Student: The site on the bacterial toxin RelE mixes greasy side chains with arginines, lysines and acids, largely on helices. How can a nanobody cover the nonpolar parts and still satisfy the charges?

The target is: MRHCRMIKFMKTKPITVVETSVFTRRADKILGEEGRKAVIDFLANNPLAGDEIPETGGVRKVRISARGKGKSGGARVIYYYLDDDMPLFALLIYGKDEQDDMTAEQKKIVSKLAASIKGSHRRRKVK

The starting nanobody is: DVQLQASGGGSVQAGGSLRLSCVASQNILDFYFMGWYRQVPGSQRERVALIFLDVTDYAGSVEGRFTISRDNAKNSIYLQMNNLKPEDSAVYYCRATDGRSYWGQGTQVTVSS

Tutor: That depends on both shape and charge. All structures and binding verdicts here come from prediction, not measurement. Numbering runs sequentially along each chain, with no antibody scheme. Each mutant is built on and compared with the reference, the best design so far.

Student: What does L53E do, in the binder's CDR2?

Tutor: The modelled interaction gets weaker. Leucine lies against the target's T20 and V22. Glutamate keeps T20 and hydrogen-bonds to the backbone of S21 and V22, but binder Y32 loses its contacts with target V22, L92 and I93. Those losses may outweigh the new bonds.

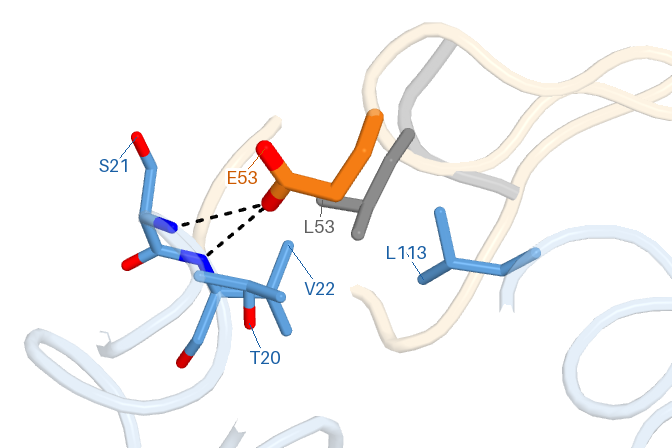
L53E beside target T20, S21 and V22, with the old side chain gray, the new one orange and target residues blue. These views use one predicted model apiece and draw its polar contacts as dashes; only those that persist from model to model count as bonds in the text.

Student: And L53F?

Tutor: It is far less likely to bind, by the model, and cannot be placed reliably. The ring may be too bulky for leucine's spot by target T20 and V22.

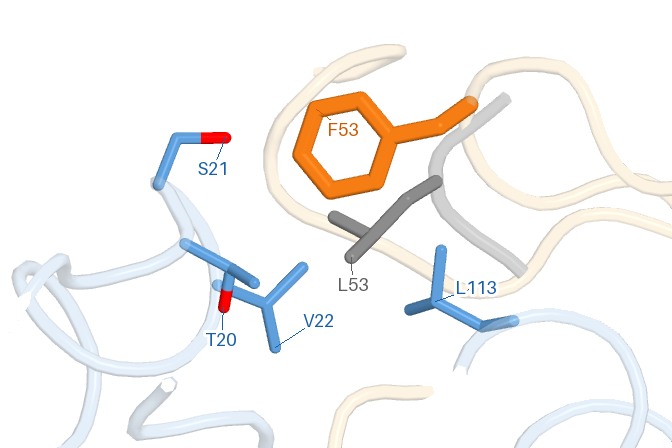
L53F with target T20, S21, V22 and L113.

Student: What about D30K+Y32R+I51R?

Tutor: The modelled interaction becomes much weaker, with no trustworthy arrangement. In CDR1, D30 forms salt bridges with target R25 and K29, and Y32 touches V22, R26, L92 and I93. I51, in CDR2, only grazes target I109. Added positive charge plausibly repels this basic patch, but no single mutation can be blamed.

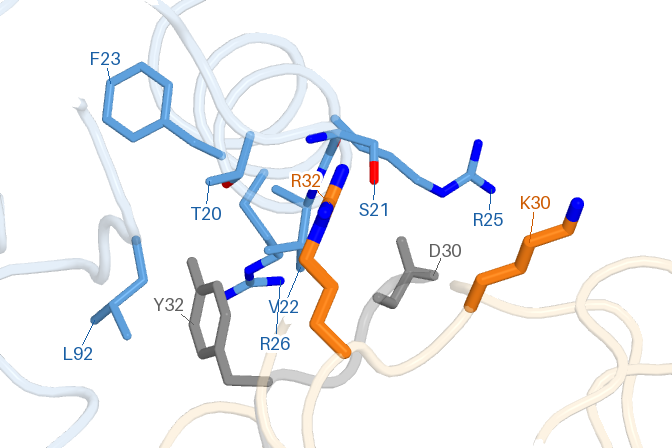
Y32R and D30K laid onto the earlier pose, near target V22, R25, R26 and L92.

Student: How does F33R fare, in CDR1?

Tutor: By the model, binding is much less likely, and the placement is uncertain. Phenylalanine covers target Q106, I109 and V110, a largely nonpolar surface where a charge is probably costly to bury.

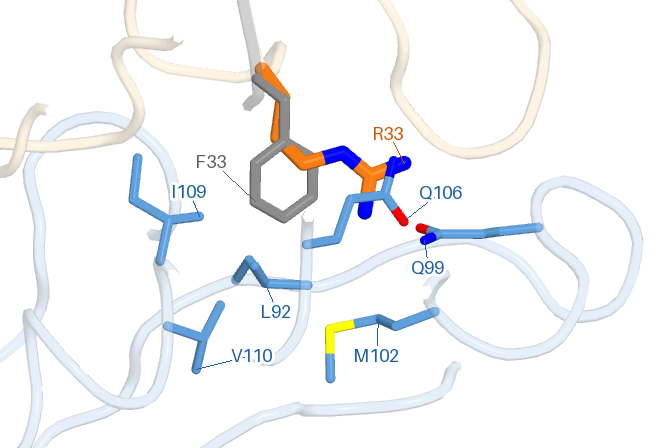
F33R laid onto the earlier pose, near target Q106, I109 and V110.

Student: Suppose CDR2 takes L50W.

Tutor: The modelled interaction weakens sharply. Leucine rests against E105 and I109 on a target helix, while the mutant finds no dependable position. Tryptophan may need more room than there is.

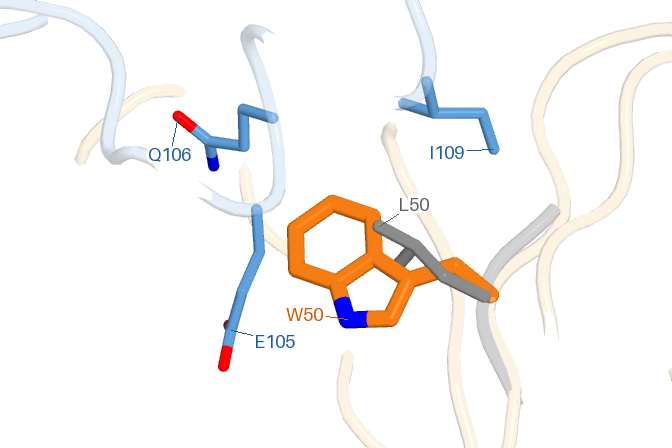
L50W laid onto the earlier pose, with target E105, Q106 and I109.

Student: What happens with F52L, in the same loop?

Tutor: This mutant is more likely to bind, by the model, and becomes the reference. Leucine gives up phenylalanine's contact with target L92 but keeps I109, V110 and L113, and binder D57 now touches I109 too. A smaller nonpolar group may let the loop settle better against the helix.

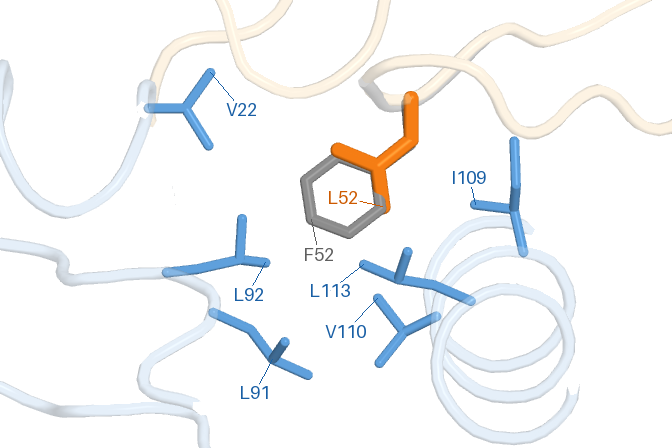
F52L among target L92, I109, V110 and L113.

Student: And V55I, a little further along?

Tutor: The modelled interaction is far weaker, and no convincing complex emerges. Valine nestles against target I109, K112 and L113, perhaps too snugly to allow an extra carbon.

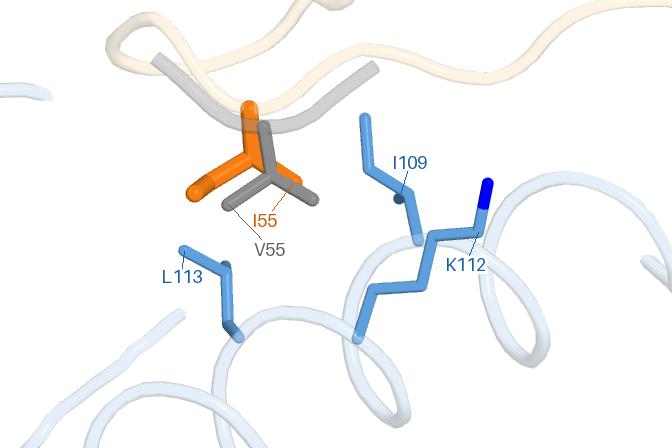
V55I with target I109, K112 and L113.

Student: What does D30E change?

Tutor: The modelled interaction stays about the same, so the reference keeps aspartate. Glutamate retains the salt bridge to target K29 but loses the one to R25. Either acid seems to suit this basic patch.

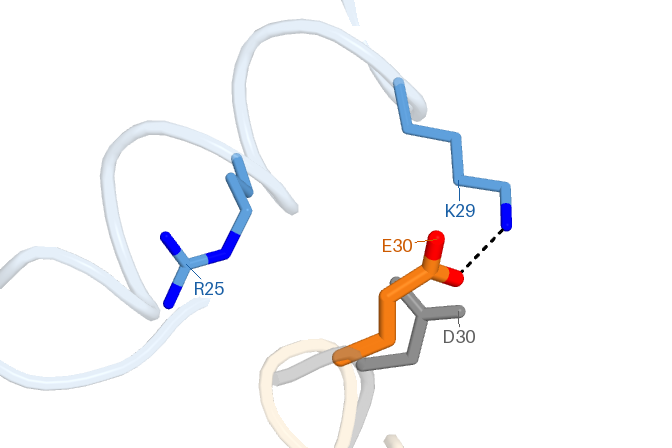
D30E with target R25 and K29.

Student: How about F33Y?

Tutor: Binding becomes far less likely, by the model, which offers no reliable placement. In this reference, phenylalanine meets target L92, Q106, I109 and V110. The added hydroxyl may lack room or a partner there.

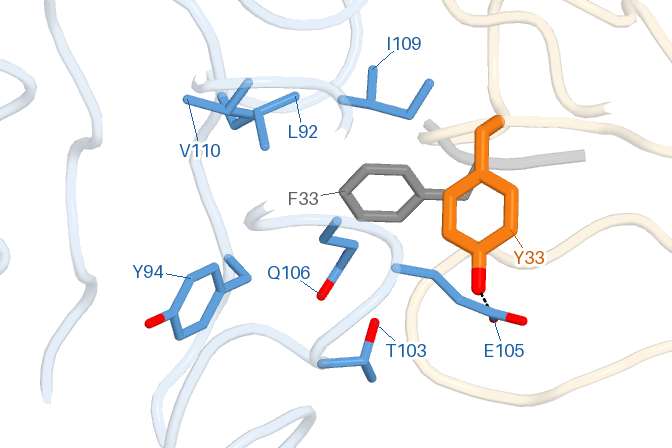
F33Y near target L92, Q106, I109 and V110.

Student: What comes of D57L, in CDR2?

Tutor: A much weaker modelled interaction, with the binder's position left in doubt. Aspartate forms salt bridges with target K108 and K112. Leucine cannot, which probably explains the loss.

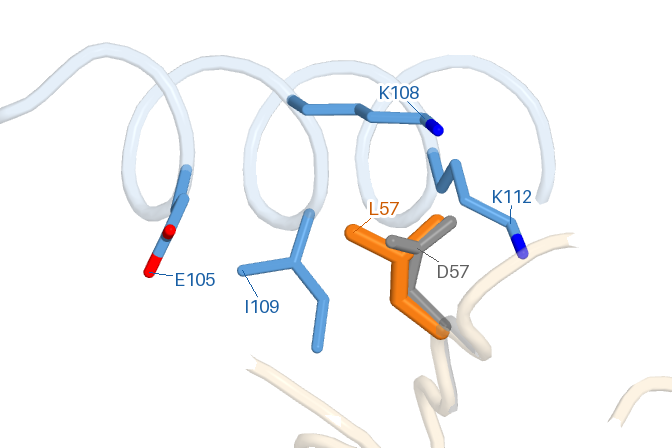
D57L laid onto the earlier pose, near target K108, I109 and K112.

Student: And F33N?

Tutor: It is much less likely to bind, by the model, and has no settled position. A small polar amide is presumably poor cover for target L92, I109 and V110.

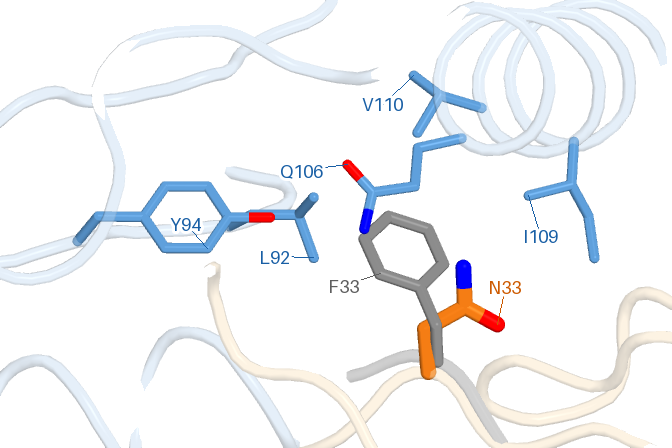
F33N laid onto the earlier pose, near target L92, Q106, I109 and V110.

Student: What about F33L?

Tutor: The modelled interaction gets far weaker, again without a credible complex. Leucine is nonpolar, but this reference may depend on the ring's reach across target L92, Q106, I109 and V110.

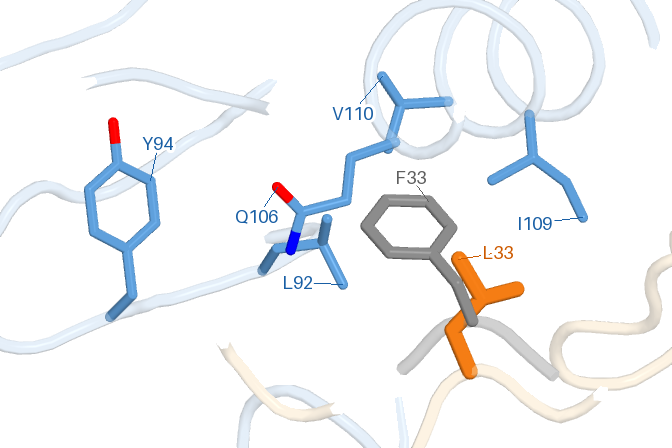
F33L with target L92, Q106, I109 and V110.

Student: How does L29F+L53E+D98T do?

Tutor: The modelled interaction gets stronger, and all three mutations enter the reference. In CDR1, F29 keeps leucine's contact with target R25 and adds a backbone hydrogen bond to it. E53 keeps target T20 and L113 but leaves V22. In CDR3, T98 loses aspartate's backbone hydrogen bond to target R26 and only skims the surface. L53E alone is unfavorable in the starting design, so context seems to matter, but the credit cannot be divided.

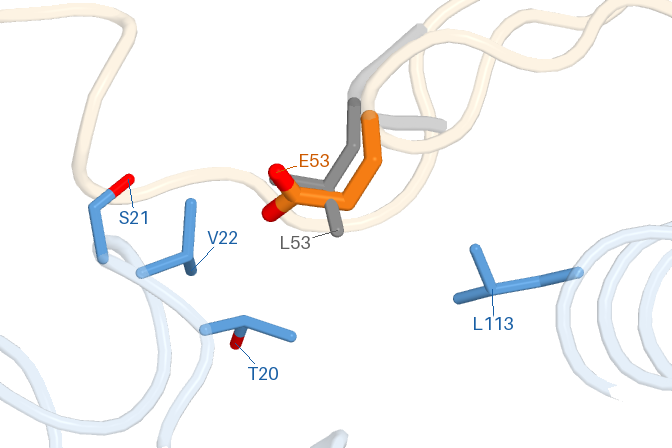
L53E with target T20, S21, V22 and L113.

Student: What does F33L do on this reference?

Tutor: Now it makes the binder more likely to bind, by the model, and it is carried forward. Of the ring's target partners, leucine keeps only I109. Meanwhile, binder F29 gains target S21 and V22, and binder N27 gains R25, though binder Y32 loses contacts with V22, R26 and I93. Perhaps the smaller residue lets CDR1 shift in a way that pays off only after the preceding mutations.

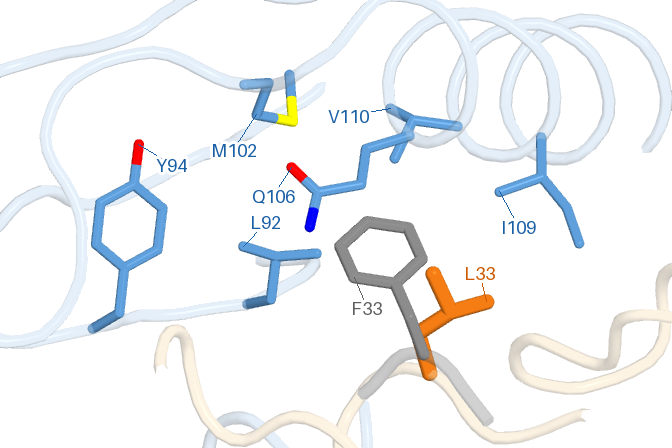
F33L near target L92, Y94, Q106, I109 and V110.

Student: And L52Y?

Tutor: The modelled interaction weakens greatly. Tyrosine keeps leucine's contacts with target I109 and L113, adds V22 and L92, and hydrogen-bonds to T20 and the L91 backbone. However, binder E53 loses target L113, and binder T98 loses a hydrogen bond to target E98. The ring may displace its neighbors, so extra contacts need not mean a better fit.

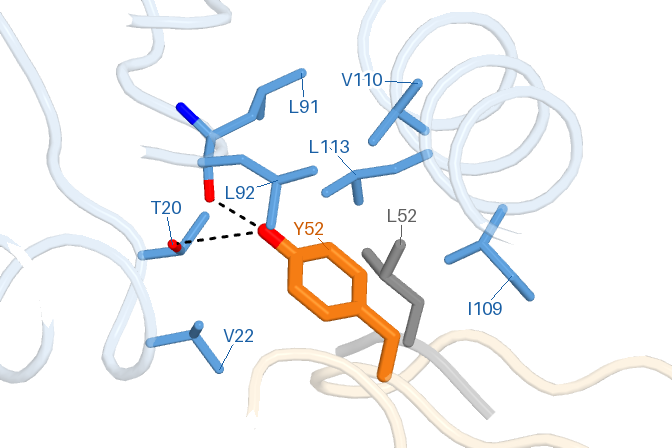
L52Y among target T20, V22, L91, L92, I109 and L113.

Student: What about D30T+L33E+D57N?

Tutor: By the model, this mutant is far less likely to bind, and it sits differently on RelE. T30 and N57 have no lasting partners, where the aspartates pair with target R25, K29, K108 and K112. Position 33 leaves target I109 for T20 and S21. Lost salt bridges and a charge at a nonpolar spot could both contribute.

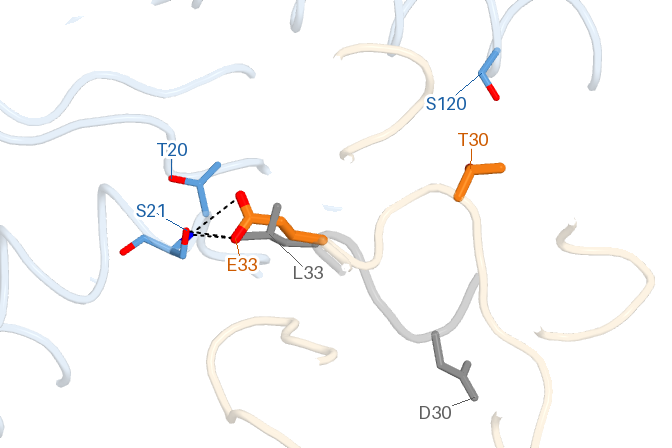
L33E and D30T, with the old binder laid onto the new pose, and target T20, S21 and S120.

Student: How does E53G fare?

Tutor: The modelled interaction is much weaker, and the placement unreliable. Glycine has no side chain to replace glutamate's against target T20 and L113, and it may also loosen the loop.

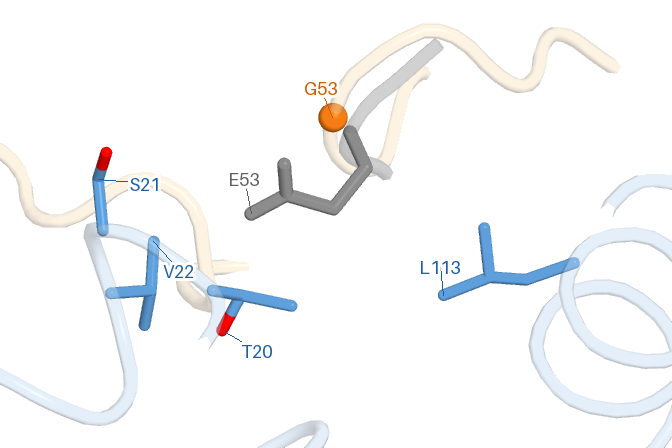
E53G laid onto the earlier pose, near target T20, S21, V22 and L113.

Student: And E53S?

Tutor: Binding is again far less likely, by the model, with no clear arrangement. Serine may be too short to span target T20 and L113, which suggests that flexibility alone does not explain glycine's result.

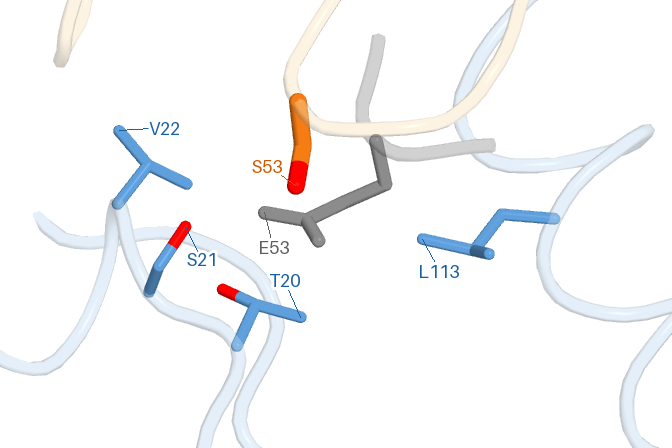
E53S with target T20, S21, V22 and L113.

Student: What happens with I51L+L52I+T56I, all in CDR2?

Tutor: The modelled interaction gets weaker, so the reference stands. Position 51 still just brushes target I109, and 52 still meets I109 and L113. I56 loses threonine's backbone hydrogen bond to target K112, while binder N27 and F29 lose their recently gained contacts. The binder may shift a little, but the responsible mutation is unclear.

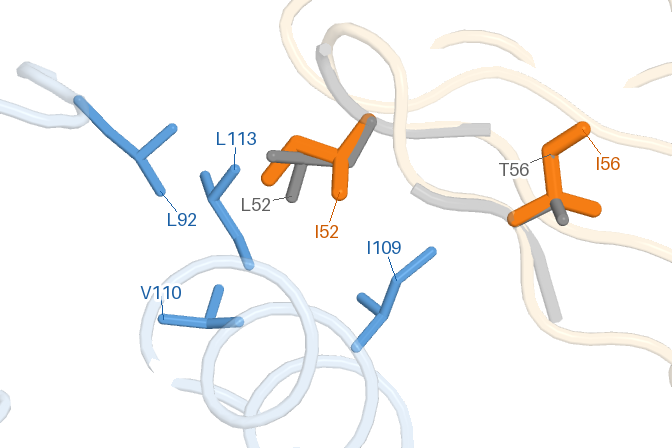
L52I and T56I, with target L92, I109, V110 and L113.

Student: Which design is best overall?

Tutor: The one carrying L29F+F33L+F52L+L53E+D98T. By the model, it is far more likely to bind than the start, and its interface is predicted with confidence.

Its sequence is: DVQLQASGGGSVQAGGSLRLSCVASQNIFDFYLMGWYRQVPGSQRERVALILEDVTDYAGSVEGRFTISRDNAKNSIYLQMNNLKPEDSAVYYCRATTGRSYWGQGTQVTVSS

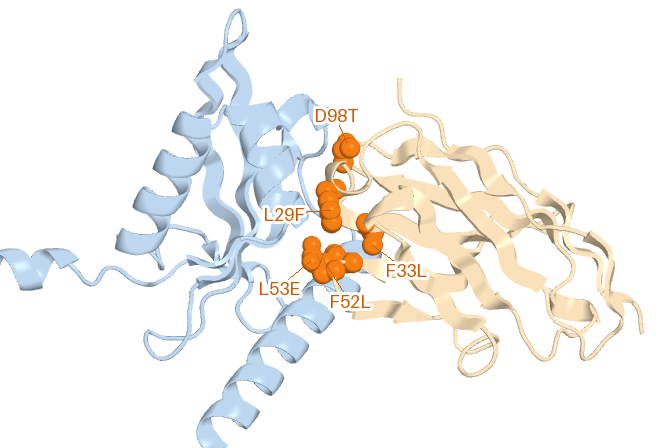
The final complex, with the target pale blue, the binder pale orange and side chains that differ from the start as orange spheres.

Student: So what does this target want from a binder?

Tutor: The predictions favor modest nonpolar side chains against the target's I109 and L113, supplied by binder L33, L52 and V55, with L50 nearby against target E105. Leucine at 33 is favored only with L29F+L53E+D98T in place; before that, phenylalanine beats every substitute tried.

Around this core, they favor acids facing the target's basic residues: aspartate or glutamate at binder 30 for the R25 and K29 patch, and aspartate at 57 for K108 and K112. Binder F29 covers target S21, V22 and R25, and position 53 seems to need a fairly long, nonaromatic side chain by target T20.

In the final model, binder Y32 touches target L92 and hydrogen-bonds to Q99 and Q106. Binder Y37 and R95 engage target E105, and binder R100 pairs with target D97, although none of these binder positions is tested alone.

The predictions disfavor extra bulk at binder 50, 52 and 55, polar or charged groups at 33, a ring or a tiny residue at 53, and removing the acid at 57. They also show that a mutation's value can reverse when other positions change.